# Fitting a nanobody to a nucleotidyl transferase helix and its neighboring loops

How should a binder cover a surface where nonpolar side chains lie among charged ones? This site, on a bacterial polymerase nucleotidyl transferase domain-containing protein, mixes valines, isoleucine and proline with several acidic residues. A nanobody must pack against the former without stranding the latter away from water or a polar partner. None of these binders has been made or assayed, and all structures and binding effects are predictions.

Target sequence: MLTPEERTSLDLIRAELEALLAPRRPRLILFGSKARNEETPDSDTDVAIIVPGLDRTLRQKIIEIIVRIEVERVTPLSTLILDAEEFERLKRRERRLALDIEREGIPL

Starting nanobody: EVQLVESGGGLVQPGRSLTLSCAASGFNKKAAIYGWYRQAPGKQRELVAAIKFELYLFADSVKGRFTISRDNAKNSIYLQMNSLRPEDTALYYCAAIRSHYHNKYWGQGTQVTVSS

Modelled complex:
């Protein structure tokens, strides 16, 4: 379960990413133990960010937004940034991580 | 108990360089994010640089002049400050954020003064 502080940080991240990426839309997906309701006090908050047309320059800009908000709001996250086509490719190849996100993920 | 101790501050002329060090001790768990902040007289404390694993964030005012690094063997982080300007004058703080905790640990600060 996300804390109120984590929810707010993710909302802010989404808003800034939407502004950065317009008209493209990112997908933010909670996965891992918190999506499965199996979290412990030591569990990470795992979030996948699926981005159409992701390249190196765009990835760096996305990282800067995320880390800034994590630091400003003191809400460390475990983020995974993937290109949308690469995510589809991983699903077709049945890679464990992509299947976990697809099957258990909770859209944010 | 996590403790952060800064060192390396001093008086330097504009255009020169300094390296700040932050020694971290008392780790039961690794911090998720380390950062350097600064506070000039009469101003709010501001983030200068942060490091999360191999990911870096810099304030726009220091991009291209400052770098941040971490030496896990020494439990230390460093801020390399090049091309120093008078506006970089401030008390510099090291900070750490632990995974799954929403609190920040602070050092006591080290003064950097850039003056002719």
């Amino acid at each position: 379960m996300l804390t109120p502080e984590e929810r707010t940080s993710l909302d802010l991240i989404r808003a800034e990413l939407e502004a950065l990426l317009a008209p493209r839309r990112p997908r933010l997906i909670l996965f891992g133990s918190k999506a499965r309701n199996e979290e412990t006090p030591d569990s990470d908050t795992d979030v996948a960010i699926i981005v159409p047309g992701l390249d190196r320059t765009l990835r760096q800009k996305i990282i800067e937004i995320i880390v800034r908000i994590e630091v400003e709001r003191v809400t460390p996250l475990s983020t995974l940034i993937l290109d949308a086509e690469e995510f589809e490719r991983l699903k077709r190849r049945e890679r464990r991580l992509a299947l976990d996100i697809e099957r258990e993920g909770i859209p944010l | 108990e996590v403790q952060l101790v800064e060192s390396g501050g001093g008086l330097v002329q504009p255009g020169r360089s300094l390296t700040l060090s932050c020694a971290a001790s008392g780790f039961n768990k690794k911090a998720a994010i380390y950062g350097w902040y600064r506070q000039a007289p009469g101003k709010q404390r501001e983030l200068v640089a942060a490091i999360k694993f191999e990911l870096y964030l810099f304030a726009d005012s220091v991009k291209g002049r400052f770098t941040i690094s971490r030496d896990n063997a020494k439990n230390s982080i460093y801020l390399q400050m090049n091309s120093l300007r008078p506006e970089d004058t401030a008390l510099y703080y090291c900070a750490a954020i632990r995974s799954h905790y929403h609190n920040k640990y602070w050092g006591q600060g080290t003064q950097v003064t850039v003056s002719s």

Residues are numbered sequentially along each chain, without an antibody numbering scheme. Each mutant carries substitutions in the nanobody and is compared with the template, the best design so far.

## 1. Position 29

What does changing lysine 29 to isoleucine in CDR1 do?

The mutant ranks about the same, and the template stays. Neither side chain holds a steady contact with the target, so there is little to gain or lose.

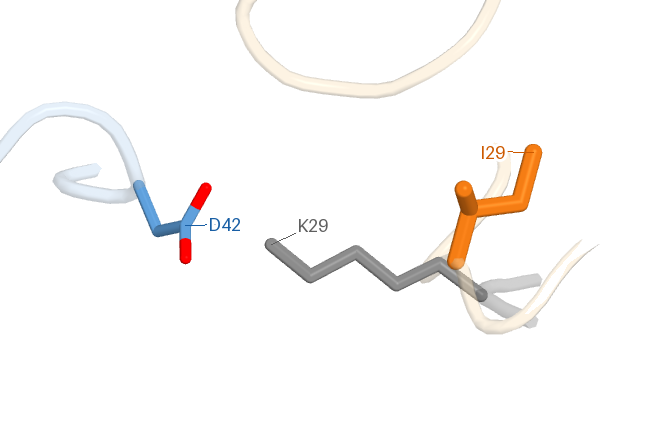
Lysine 29 to isoleucine near target Asp42, with the old side chain gray, the new one orange and target residues blue. Only one of the repeated predictions is pictured each time, with dashes for its possible hydrogen bonds; a bond that most other predictions lack is treated as absent in the text.

## 2. Position 102

How does histidine 102 to leucine in CDR3 fare?

It is predicted to bind worse, so histidine stays. His102 rests against target Thr3, Glu6 and Thr75, polar neighbors that plausibly suit an imidazole better than a hydrocarbon. Leucine cannot be placed with confidence, which leaves that explanation tentative.

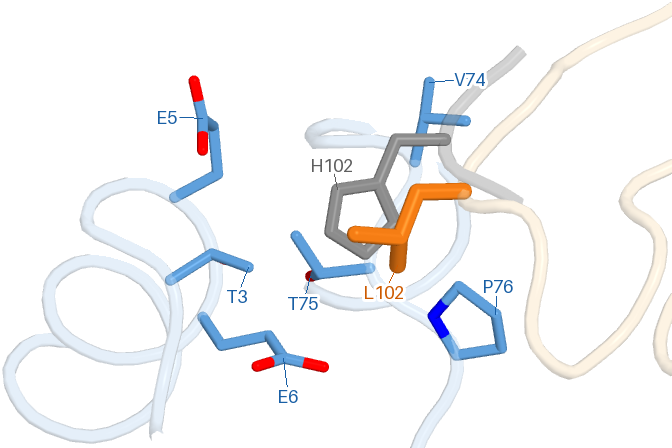
Histidine 102 to leucine, with target Thr3, Glu6 and Thr75 among the residues shown.

## 3. Positions 55 and 56

What follows from pairing leucine 55 to aspartate with tyrosine 56 to threonine in CDR2?

Predicted affinity is higher, and this mutant becomes the template. Asp55 lies against target Ile63, as leucine did. Tyr56 only grazed target Gln60, and Thr56 grazes both Gln60 and Glu64. These similar contacts do not explain the gain, and neither substitution can be credited alone.

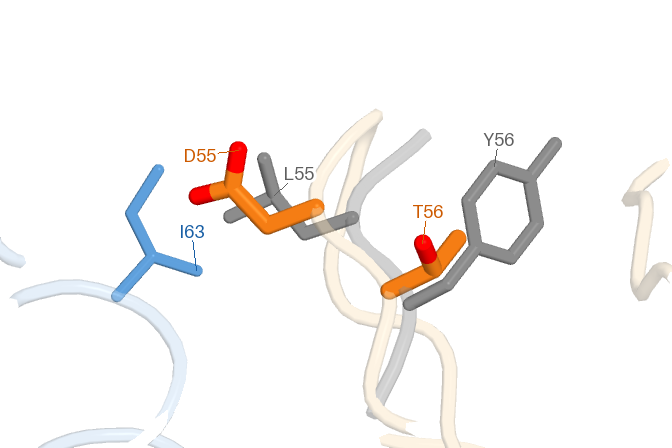
Leucine 55 to aspartate and tyrosine 56 to threonine, with target Ile63.

## 4. Positions 55 and 100

What if aspartate 55 to asparagine accompanies histidine 100 to glycine in CDR3?

The ranking hardly moves, and neither is kept. Asn55 preserves the contact with target Ile63 without the charge. His100 packs against target Asp42 and hydrogen-bonds to the backbone of Asp42 and Ser43, whereas glycine merely brushes that region. Either these bonds contribute little or the substitutions offset each other.

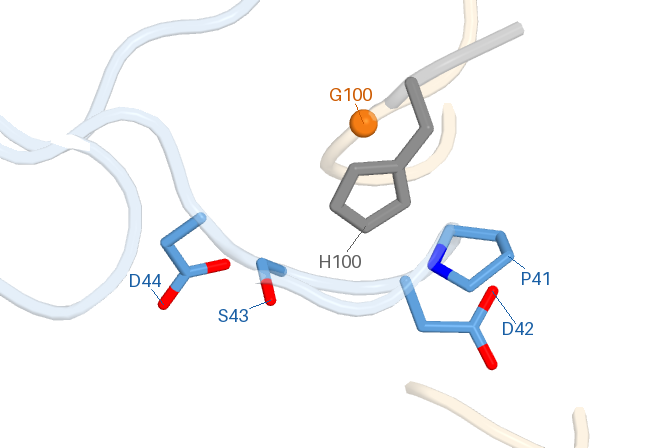
Histidine 100 to glycine beside target Pro41, Asp42, Ser43 and Asp44.

## 5. Positions 29 and 102

How do lysine 29 to phenylalanine and histidine 102 to lysine act together?

The pair is computed to be roughly neutral, leaving the template in place. Lys29 now has a salt bridge to target Asp42, which phenylalanine forfeits. Lys102 trades histidine's packing for glancing contact with target Thr3 and Val74. Elsewhere, binder Thr56 gains a backbone hydrogen bond to target Gln60, so gains and losses may cancel.

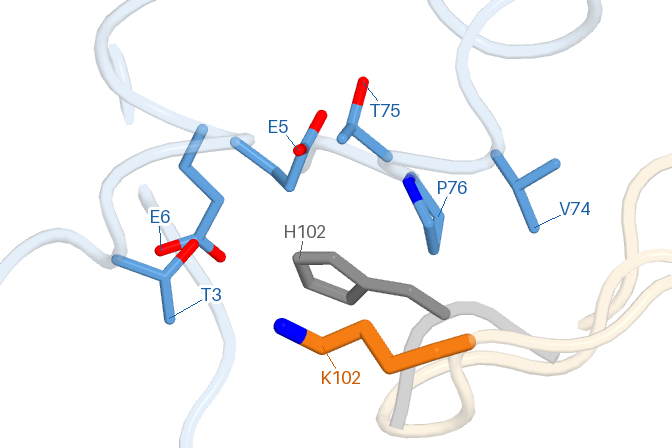
Histidine 102 to lysine, with target residues including Thr3, Glu6, Val74 and Thr75.

## 6. Position 103

What is the effect of asparagine 103 to phenylalanine in CDR3?

The mutant ranks worse and is dropped. Both residues only skim target Val74, so the ring adds nonpolar surface without finding more packing. The contacts alone do not account for the penalty.

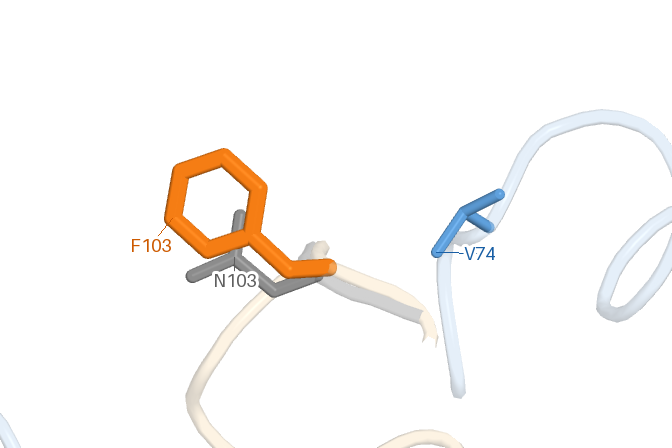
Asparagine 103 to phenylalanine near target Val74.

## 7. Position 29

What does lysine 29 to phenylalanine do alone?

It is predicted to bind better, and Phe29 enters the template. The contacts do not show why: phenylalanine has no steady partner, the salt bridge to target Asp42 disappears, and binder Lys104 loses its packing against target Val74. Isoleucine made no difference on an earlier template, so hydrophobicity alone is a doubtful explanation.

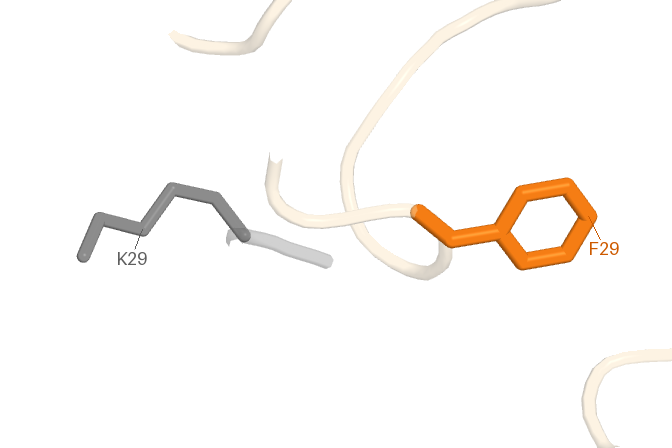
Lysine 29 to phenylalanine, with the old binder laid onto the new pose and no target residue close enough to draw.

## 8. Position 57

How does the interface respond to leucine 57 to methionine in CDR2?

This substitution is computed to be favorable and is carried forward. Both side chains lie across Glu64, Val67 and Arg68 on the target helix. New packing appears nearby: binder Ile33 and Tyr37 meet target Val71, and binder Leu47 meets target Arg68. Unbranched, flexible methionine may let this whole face settle closer.

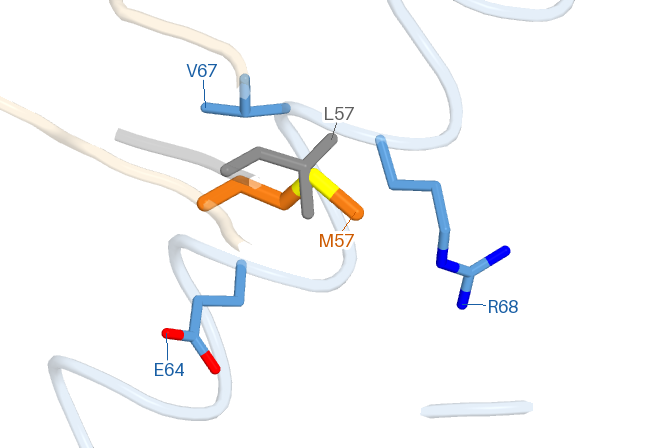
Leucine 57 to methionine against target Glu64, Val67 and Arg68.

## 9. Position 104

What comes of changing lysine 104 to phenylalanine in CDR3?

Predicted affinity is lower, so lysine remains. In this template Lys104 again touches target Val74, as does phenylalanine. Binder His102 gains packing with target Glu6 and Pro76, but binder Ile33 loses target Val71. The rigid ring may shift the nanobody on the helix.

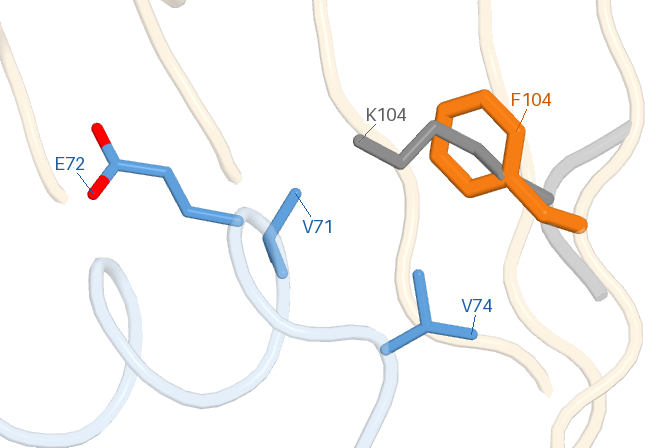
Lysine 104 to phenylalanine beside target Val71, Glu72 and Val74.

## 10. Position 56

Does threonine 56 to valine in CDR2 alter predicted binding?

Not appreciably, and threonine stays. Valine has a similar shape and keeps the backbone hydrogen bond to target Gln60, suggesting that threonine's hydroxyl is dispensable.

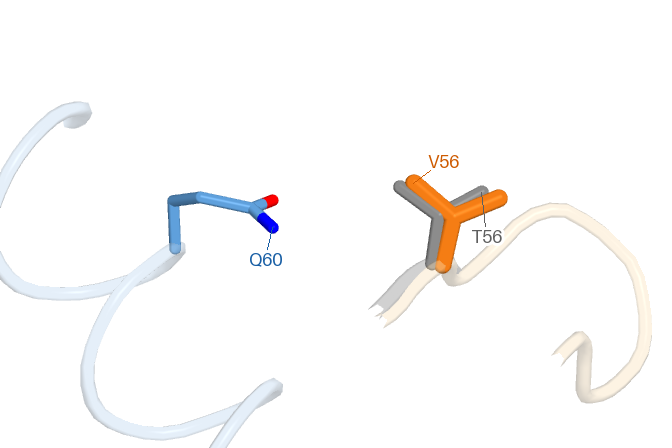
Threonine 56 to valine beside target Gln60.

## 11. Positions 55 and 56

What happens with aspartate 55 to phenylalanine plus threonine 56 to glycine?

The mutant is predicted to bind far worse and is discarded. Phe55 still meets target Ile63, but Gly56 loses the bond to target Gln60. Binder Ile33 and Tyr37 also part from target Val71, and binder Leu47 from target Arg68. Added bulk, a looser backbone or both may unseat this face; the two effects cannot be separated here.

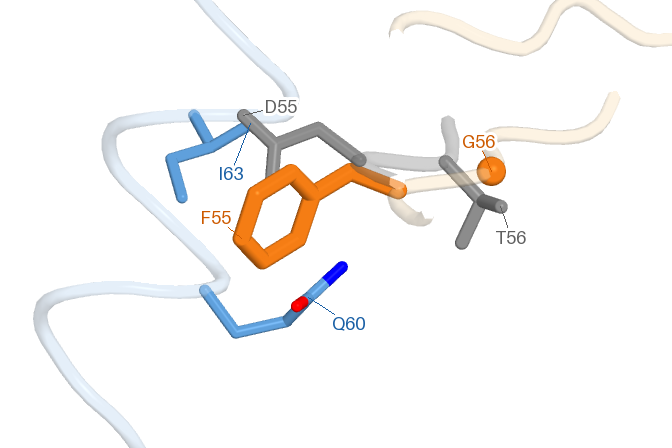
Aspartate 55 to phenylalanine and threonine 56 to glycine, with target Gln60 and Ile63.

## 12. Position 58

Where does phenylalanine 58 to leucine in CDR2 rank?

It ranks about level with the template, which is retained. Either residue makes only passing contact with target Glu64, so the ring appears to contribute little.

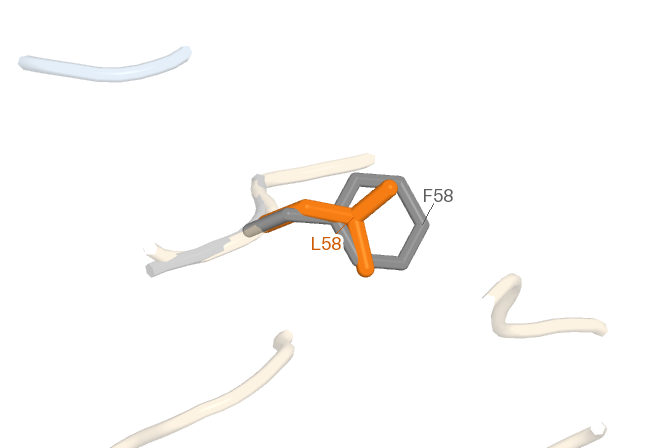
Phenylalanine 58 to leucine, with no target residue near enough to draw.

## 13. Position 97

What does isoleucine 97 to valine in CDR3 change?

The mutant ranks better and becomes the template. Valine is one carbon smaller yet covers the same nonpolar patch of target Val71, Val74 and Pro76. It may fit with less crowding, although the unchanged contacts cannot establish that.

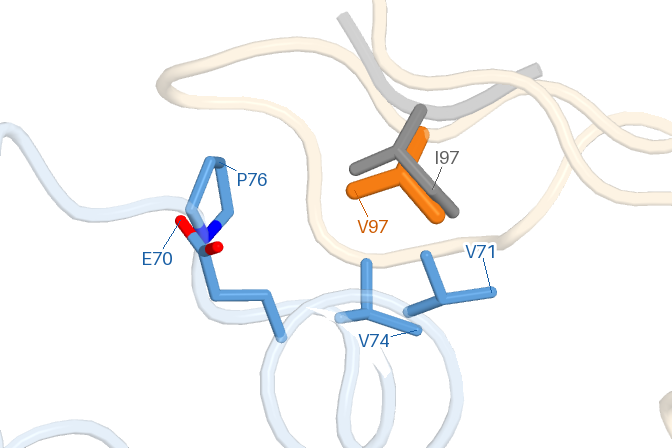
Isoleucine 97 to valine among target Glu70, Val71, Val74 and Pro76.

## 14. Position 58

How does phenylalanine 58 to tyrosine compare?

Predicted affinity is essentially unchanged, and phenylalanine stays. Tyrosine likewise just grazes target Glu64, and its hydroxyl finds no steady partner on the target.

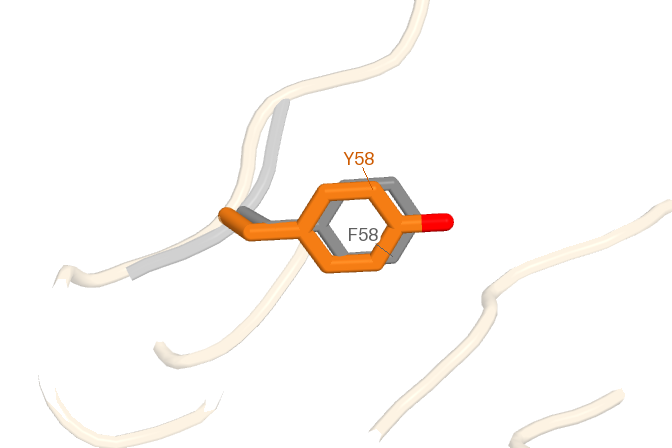
Phenylalanine 58 to tyrosine, with no target residue within drawing range.

## 15. Position 53

What results from phenylalanine 53 to glycine in CDR2?

The substitution is computed to be about neutral and is not adopted. Neither residue engages the target consistently, which probably explains why a whole ring can go.

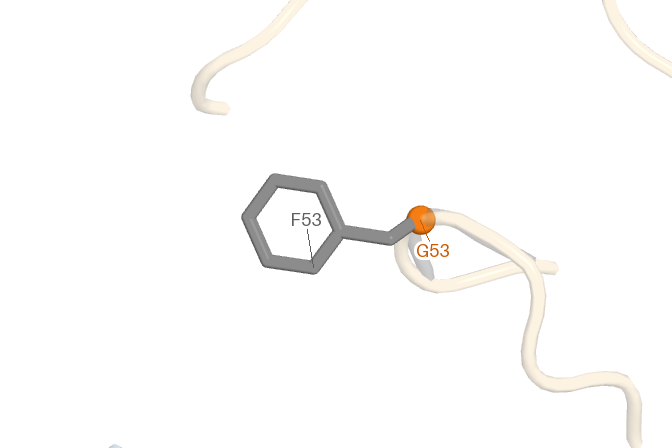
Phenylalanine 53 to glycine, with no target residue close enough to show.

## 16. Position 102

How does histidine 102 to lysine fare by itself?

It ranks about the same, so histidine remains. In this template His102 only brushes target Val74, and lysine does likewise. With its earlier packing already gone, the position seems to have little at stake.

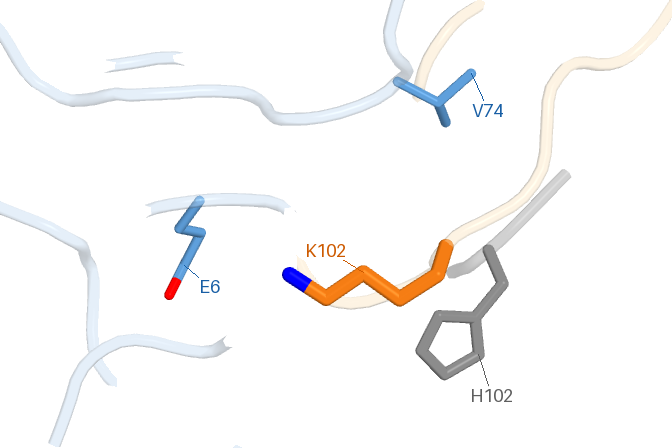
Histidine 102 to lysine near target Glu6 and Val74.

## 17. Position 99

What is the effect of serine 99 to lysine in CDR3?

The mutant is predicted to bind about as well, and serine stays. Serine scarcely reaches target Pro76, while lysine forms a salt bridge with target Asp44 and a hydrogen bond to the backbone of target Asp42. The cost of desolvating and immobilizing lysine may cancel their benefit.

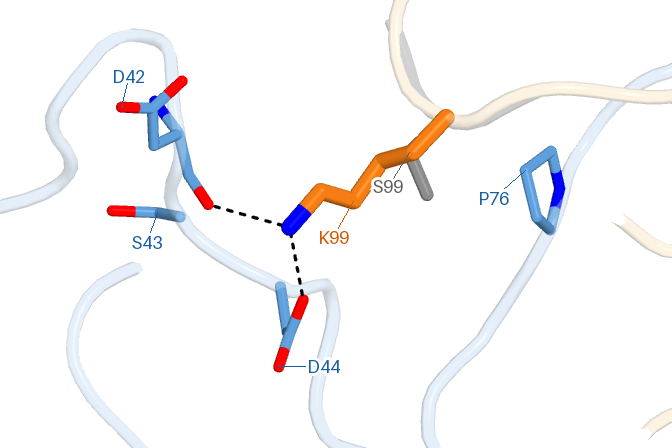
Serine 99 to lysine, with target Asp42, Ser43, Asp44 and Pro76.

## 18. Positions 99 and 100

What if serine 99 to lysine is combined with histidine 100 to tyrosine?

Predicted affinity is much the same, and the template stands. Lys99 makes the same two polar contacts. Tyr100 keeps histidine's hydrogen bonds to the backbone of target Pro41 and Asp42, adds one to Ser43, and extends its packing from Asp42 to Pro41. Water may compete effectively for this polar loop.

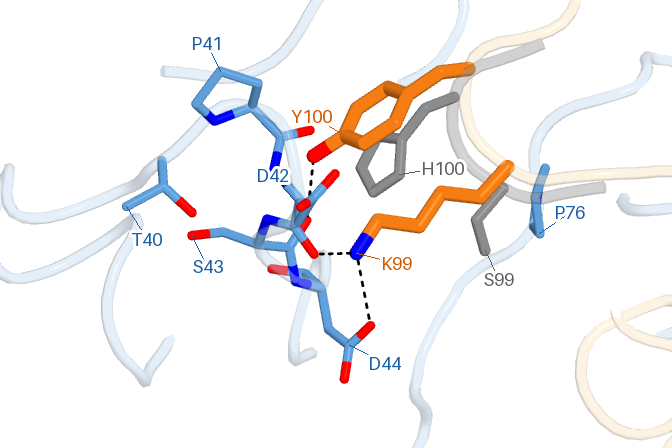
Serine 99 to lysine and histidine 100 to tyrosine, with target Thr40 through Asp44 and Pro76.

## The resulting nanobody

The best design is mutant 13, which ranks far better than the start and has a confidently predicted interface. It carries lysine 29 to phenylalanine, leucine 55 to aspartate, tyrosine 56 to threonine, leucine 57 to methionine and isoleucine 97 to valine.

Final sequence: EVQLVESGGGLVQPGRSLTLSCAASGFNFKAAIYGWYRQAPGKQRELVAAIKFEDTMFADSVKGRFTISRDNAKNSIYLQMNSLRPEDTALYYCAAVRSHYHNKYWGQGTQVTVSS

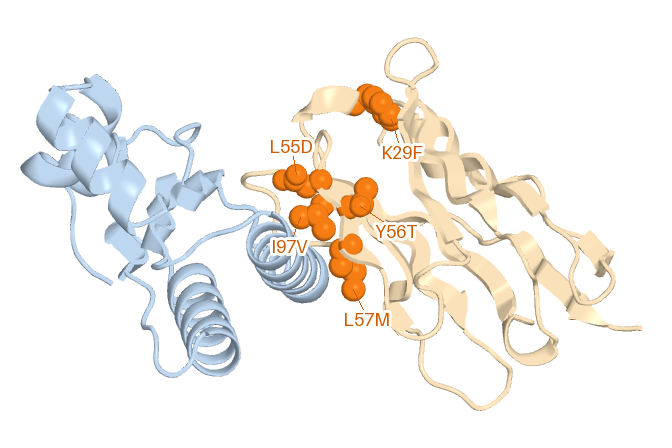
The final complex, with the target pale blue, the binder pale orange and side chains that differ from the start as orange spheres.

## What this target wants

The predictions favor close nonpolar packing around target Val71, supplied by binder Ile33, Tyr37, Leu47 and a compact valine at 97, with a flexible methionine at 57 along the helix. Binder Asp55 and Thr56 are favored as a pair beside target Ile63 and Gln60, though valine serves equally at 56. Binder Phe29 is favored for reasons the contacts leave open.

Polar contacts surround this core in the model. Binder Lys52 and Lys63, neither of which is varied, form salt bridges with target Glu70 and Glu64, respectively. Binder Lys104 lies against target Val74 and hydrogen-bonds to the backbone of Val71 and Glu72, while binder His100 bonds to the target's Asp42 loop.

Extra bonds to that loop bring no computed gain, nor do the substitutions tried at binder positions 53 and 58. The predictions disfavor phenylalanine at 103 or 104, leucine at 102 as tried in the starting design, and above all Phe55 combined with Gly56.